# Mutational analysis of a minibinder against MJ1052

The target was MJ1052, a UPF0045 protein from Methanocaldococcus jannaschii. Its site combined strands, flanking helices and a short loop, offering a largely nonpolar surface with several polar and basic side chains.

Target sequence: MIFMRKVVAEVSIIPLGKGASVSKYVKKAIEVFKKYDLKVETNAMGTVLEGDLDEILKAFKEAHSTVLNDVDRVVSSLKIDERKDKENTIERKLKAIGEL

Starting binder, 79 residues: NNGLSKEERRAIRLQQLQNYAREFAQIAREDGLEGEELEEILQTFYEMYKAHAELAGDPEAEEYTYEEILAIFEEALSQ

A model of the two together, with the target as the first chain:
Amino acid sequence: MIFMRKVVAEVSIIPLGKGASVSKYVKKAIEVFKKYDLKVETNAMGTVLEGDLDEILKAFKEAHSTVLNDVDRVVSSLKIDERKDKENTIERKLKAIGEL
Amino acid sequence: NNGLSKEERRAIRLQQLQNYAREFAQIAREDGLEGEELEEILQTFYEMYKAHAELAGDPEAEEYTYEEILAIFEEALSQ
């Protein structure tokens, strides 16, 4: 029996000092995430990743570094949601946000 | 749709934008940004919103004007 535990992570990669080129860096970061075995959801919140924690950490580090190659400063955040008691998916988290 | 009304979906997107705006506001507060530098942070926030909305492929995500984004950012700064 194989079991896998998925993690949901909220990701922000903020390039500083490049107002006109921001869309390029958003696309570069997403292209990095898509190289990994992860579900990638882009929405008004930014980017949400679902998958194995080690893959998320590798993708996050590479995205941050890739953007930093082209700008003087990047401020990045990663919020990791890992739980053992329920299935952890992007769909479940989005439904929870919508419940008032 | 997913069983949510249009108004409920807009509320979710607004909450997401407010959360994102707080990250930018925190950068501005921690660095003590004012004037032109603060305006650059706002411009980055707006452009990131536009880029993410376009890539999401959701026409409803593109409904926020610059003035609405400015208001969201200013609210985040006040917190």

All structures and binding outcomes described here came from computation, not measurement. Each trial mutated the incumbent, the best design up to that point, and was compared with it. Tolerated mutations left the prediction about level and were not carried forward.

## Trial 1: M48Y

M48Y, in binder helix 2, was predicted to be tolerated. Tyrosine kept methionine's packing against target Ile14, Pro15, Val22 and Val26 and added a hydrogen bond to the target's Ile13 backbone. The binder shifted position, with no net benefit.

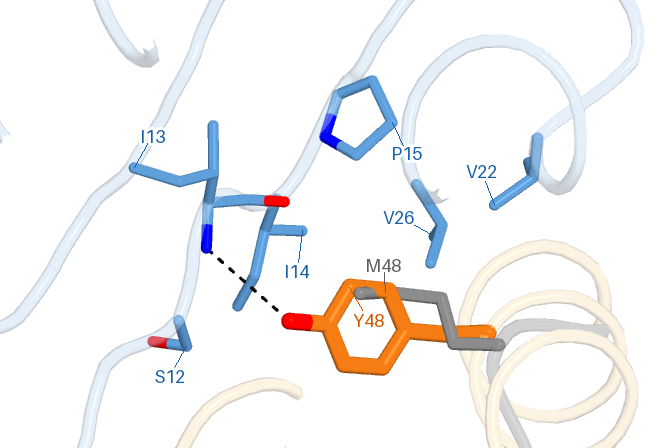
M48Y, with the old side chain gray, the new one orange, and target residues including Ile13, Ile14 and Val22 blue. Each close-up shows one of several predicted models, with close polar atoms joined by dashes; some don't hold up in repeat predictions, and the text doesn't count them.

## Trial 2: E23L

E23L, in binder helix 1, was also predicted to be tolerated. Glutamate had hydrogen-bonded to target Ser12 and Ser77, whereas leucine simply rested against Ser77. Those bonds therefore appeared replaceable.

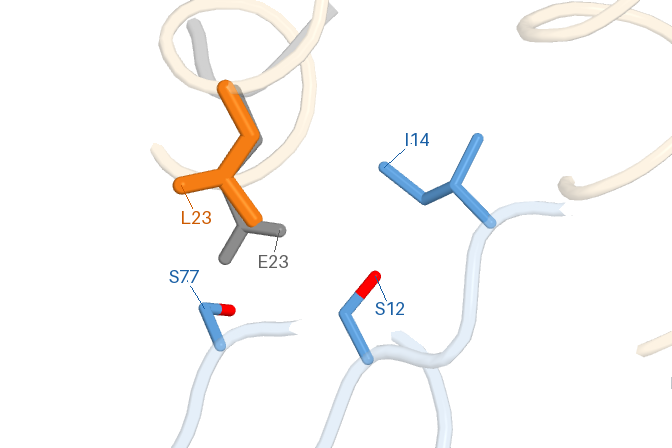
E23L beside target Ser12, Ile14 and Ser77.

## Trial 3: Q16N

The prediction for Q16N, in helix 1, was neutral. The shorter amide still lay against target Met45, suggesting that this contact did not need glutamine's reach.

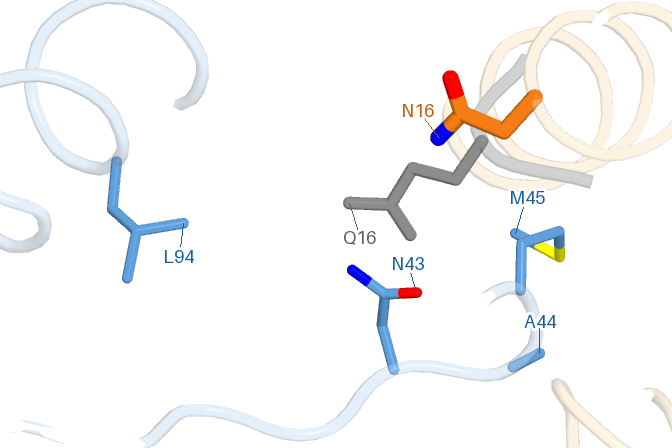
Q16N beside target Asn43, Ala44, Met45 and Leu94.

## Trial 4: F45M

F45M, in helix 2, was predicted to be advantageous and entered the incumbent. Neither side chain touched the target consistently, so the contacts did not explain the gain. Flexible methionine may have suited the binder's internal packing better.

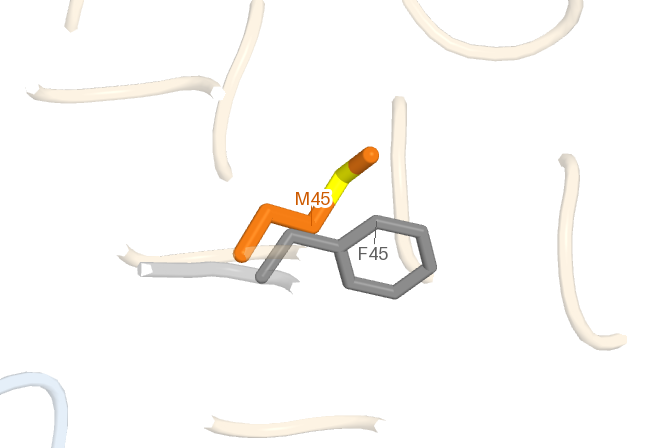
F45M, with no target residue near enough to draw.

## Trial 5: E23V and F24Y

Together, E23V and F24Y in helix 1 were predicted to be severely damaging. Valine lost glutamate's hydrogen bonds to the target serines and only grazed target Ser12 and Ile14. Tyrosine retained phenylalanine's contact with target Ile14, but binder Met48 lost its own.

Because leucine had been tolerated at binder position 23, the missing bonds alone seemed an insufficient explanation. Valine's short reach and low helix propensity, or tyrosine's added hydroxyl, could have contributed; neither mutation was tested alone.

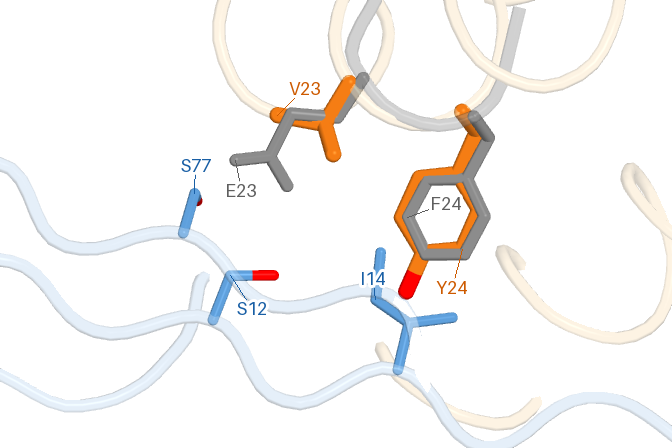
E23V and F24Y beside target Ser12, Ile14 and Ser77.

## Trial 6: Y20A

Y20A, in helix 1, was predicted to be advantageous and was carried forward. Alanine still touched target Met45, while binder Gln16 moved from that residue to target Asn43 and Ala44, hydrogen-bonding to the latter's backbone. Removing the bulky ring plausibly let the helix settle better against this loop.

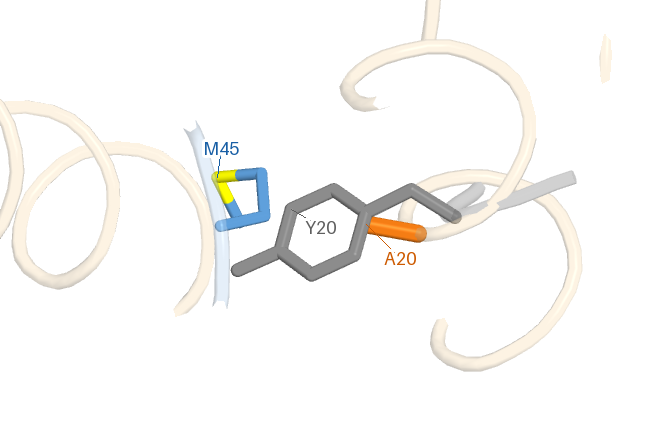
Y20A beside target Met45.

## Trial 7: Q16E

Q16E was predicted to be tolerated. Glutamate preserved both the packing on target Asn43 and Ala44 and the backbone hydrogen bond, and its charge brought no evident benefit.

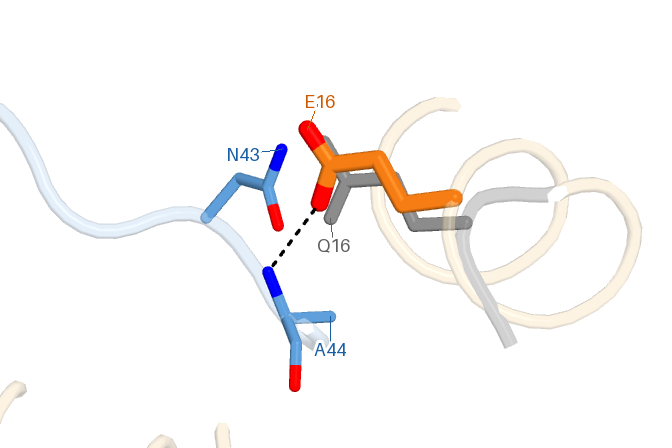
Q16E beside target Asn43 and Ala44.

## Trial 8: Y49L

In helix 2, Y49L left the prediction essentially unchanged. Leucine packed against target Ala44 and Met45, which tyrosine had only brushed. Binder His52, however, lost a hydrogen bond to the target's Gly46 backbone, and binder Gln16 lost its packing on target Ala44, possibly offsetting the gain.

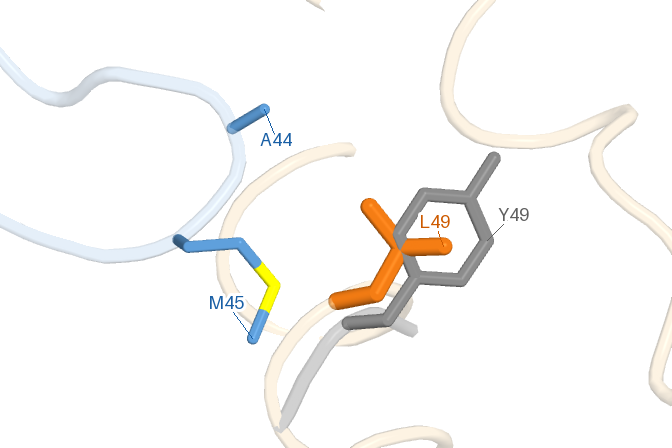
Y49L beside target Ala44 and Met45.

## Trial 9: M48I

The M48I mutation was predicted to be tolerated. Isoleucine kept the contacts with target Ile14 and Val22 and exchanged target Val26 for Met45. This nonpolar patch apparently accepted linear, branched and aromatic side chains.

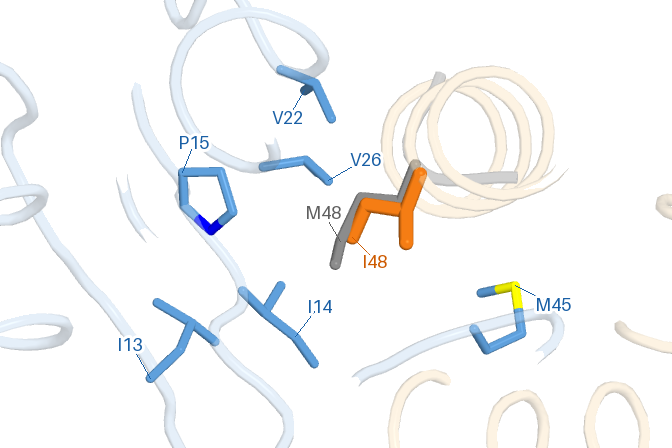
M48I among target Ile14, Val22, Val26 and Met45.

## Trial 10: R13Q and D58I

The pair R13Q and D58I was predicted to be advantageous, and both joined the incumbent. In helix 1, glutamine touched target Ala44 as arginine had. In a binder loop, isoleucine also reached Ala44, where aspartate had made no lasting contact, and nearby binder Ala56 gained packing on target Thr42 and Asn43. Added nonpolar coverage of the target loop was a plausible cause, although the mutations' contributions could not be separated.

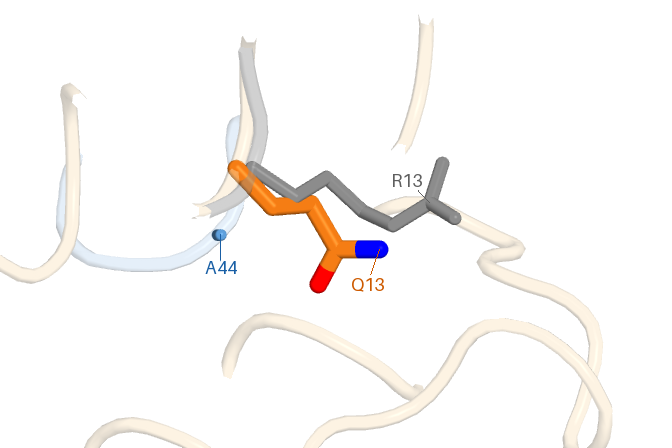
R13Q beside target Ala44.

## Trial 11: D31L

D31L, in helix 1, was predicted to be damaging. Leucine still touched target Arg73 but could not reproduce aspartate's salt bridge, and binder Ile27 lost contact with target Leu16. Charge pairing seemed to suit this spot better than nonpolar contact.

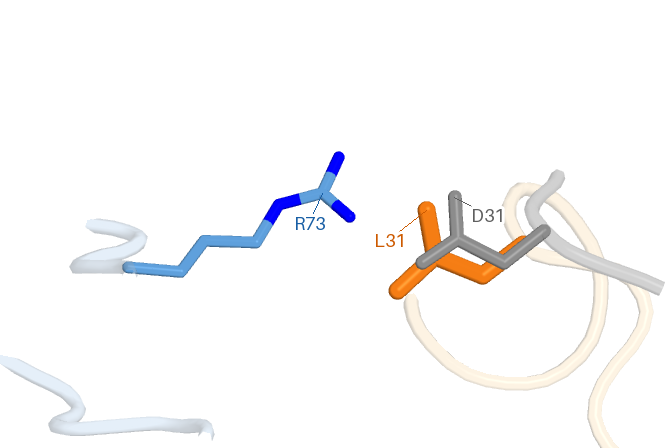
D31L beside target Arg73.

## Trial 12: H52Y

For H52Y, in helix 2, the predicted effect was neutral. Tyrosine covered the same target residues as histidine, namely Val26, Thr42, Ala44, Met45 and Gly46, suggesting room for a larger ring.

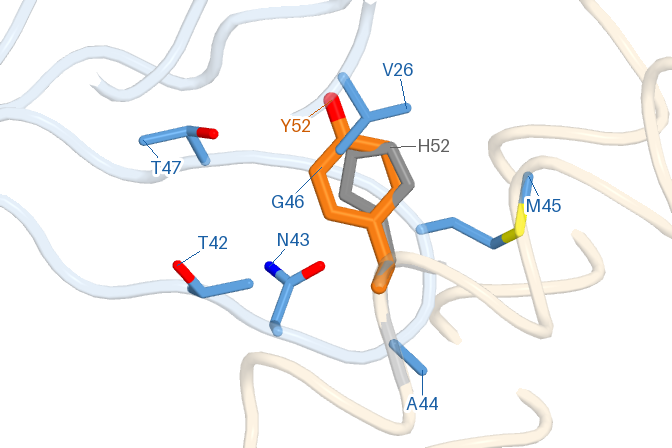
H52Y among target Val26, Thr42, Ala44, Met45 and Gly46.

## Trial 13: L55M

L55M, further along helix 2, was predicted to be tolerated. Methionine packed against target Lys27 and Ile30, which leucine had only skimmed, and binder Glu54 formed a salt bridge with that lysine. Losses elsewhere, including the contact of binder His52 with target Thr42, may have cancelled these additions.

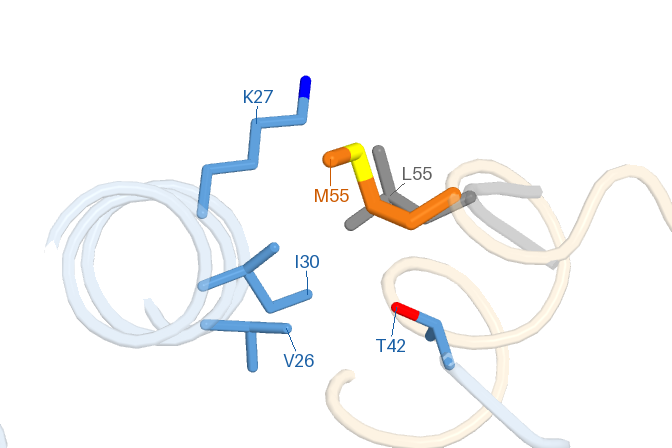
L55M beside target Val26, Lys27, Ile30 and Thr42.

## Trial 14: Q16T

Q16T made little predicted difference. Threonine touched target Ala44 and Met45 instead of Asn43 and Ala44, without glutamine's backbone hydrogen bond. That bond thus seemed dispensable in this incumbent.

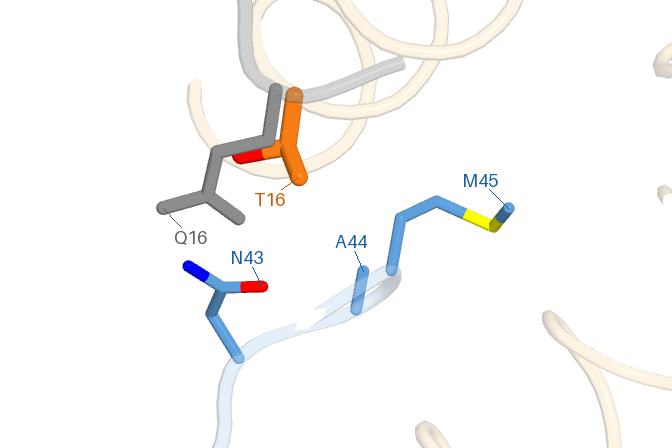
Q16T beside target Asn43, Ala44 and Met45.

## Trial 15: H52F

H52F was predicted to be tolerated. Phenylalanine reproduced histidine's packing on target Val26 and the loop region around target Met45, implying that the ring nitrogens were not essential.

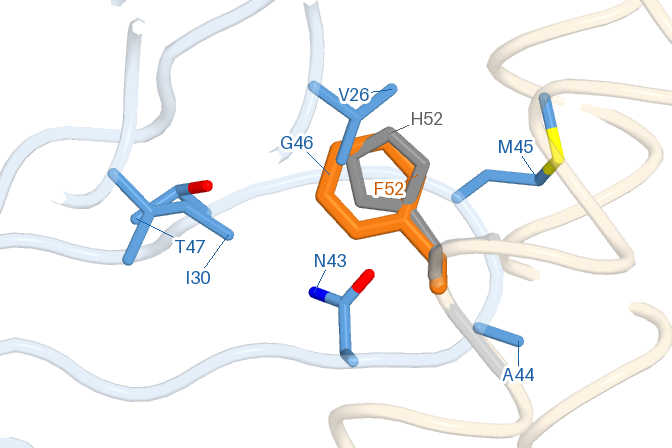
H52F among target Val26, Ile30, Ala44, Met45 and Gly46.

## Trial 16: Q18R

Predictions placed Q18R, in helix 1, level with the incumbent. Neither residue engaged the target steadily, consistent with a position outside the interface.

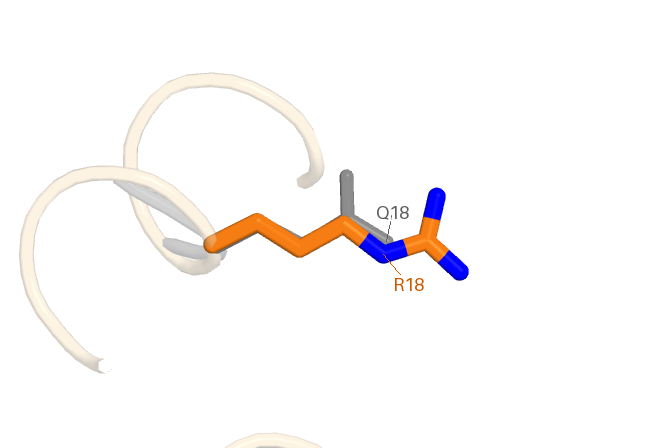
Q18R, with no target residue near enough to draw.

## Trial 17: H52M

H52M was predicted to be damaging. Methionine retained histidine's partners and added target Ile30, but binder Met48 left target Ile14 and Val22 for target Met45. Since histidine, tyrosine and phenylalanine performed alike, a flat, rigid ring may have organized the neighboring packing in a way a flexible chain could not.

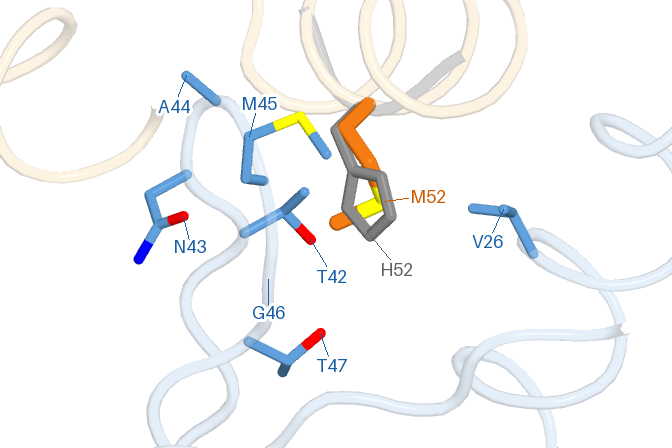
H52M among target Val26, Thr42, Ala44, Met45 and Gly46.

## Trial 18: Y49F and A61D

Combined, Y49F and A61D were predicted to be tolerated. Phenylalanine matched tyrosine's packing on target Ala44 and Met45, so the hydroxyl appeared unnecessary. Binder loop position 61 made no stable target contact as either alanine or aspartate.

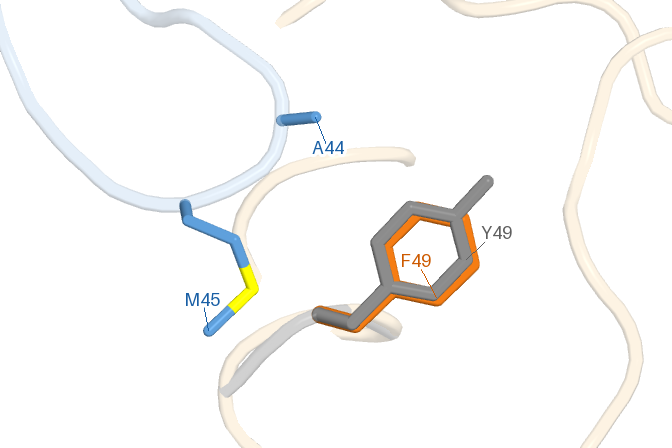
Y49F beside target Ala44 and Met45.

## The design carrying R13Q, Y20A, F45M and D58I

The incumbent established in trial 10 was the best overall and was predicted to be far better than the starting binder. Its interface was modelled with confidence.

Final sequence: NNGLSKEERRAIQLQQLQNAAREFAQIAREDGLEGEELEEILQTMYEMYKAHAELAGIPEAEEYTYEEILAIFEEALSQ

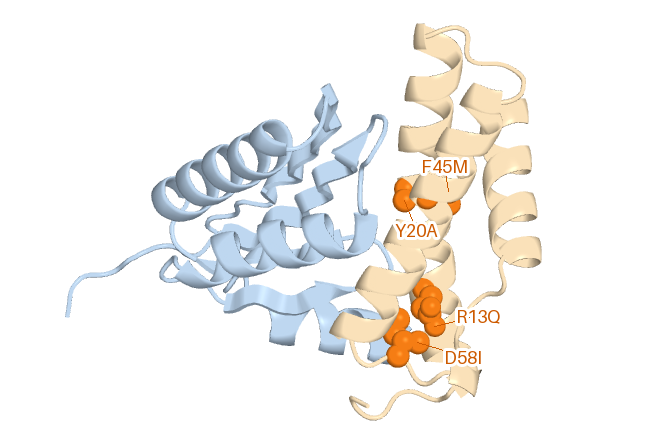
The final complex, with the target pale blue, the binder pale orange and the side chains that differ from the start as orange spheres.

The predictions favored a binder that enclosed the target's Ala44 and Met45 loop in close, largely nonpolar packing. On the binder, this meant a small residue at position 20, an aromatic ring at 52, and a ring or leucine at 49. Binder Ile58 and Gln13 were favored as a pair, as was methionine at binder position 45, away from the interface. Position 16 accepted several polar side chains.

Around target Ile14 and Val22, the preferred design placed binder Phe24 and a sizeable hydrophobic residue at position 48, with binder Ile27 against target Leu16 and Val75. Aspartate at binder position 31 was favored opposite target Arg73, whereas position 23 accepted glutamate or leucine. The predictions argued against a bulky tyrosine at binder position 20, leucine at 31, methionine at 52 and, most strongly, the combination of Val23 and Tyr24.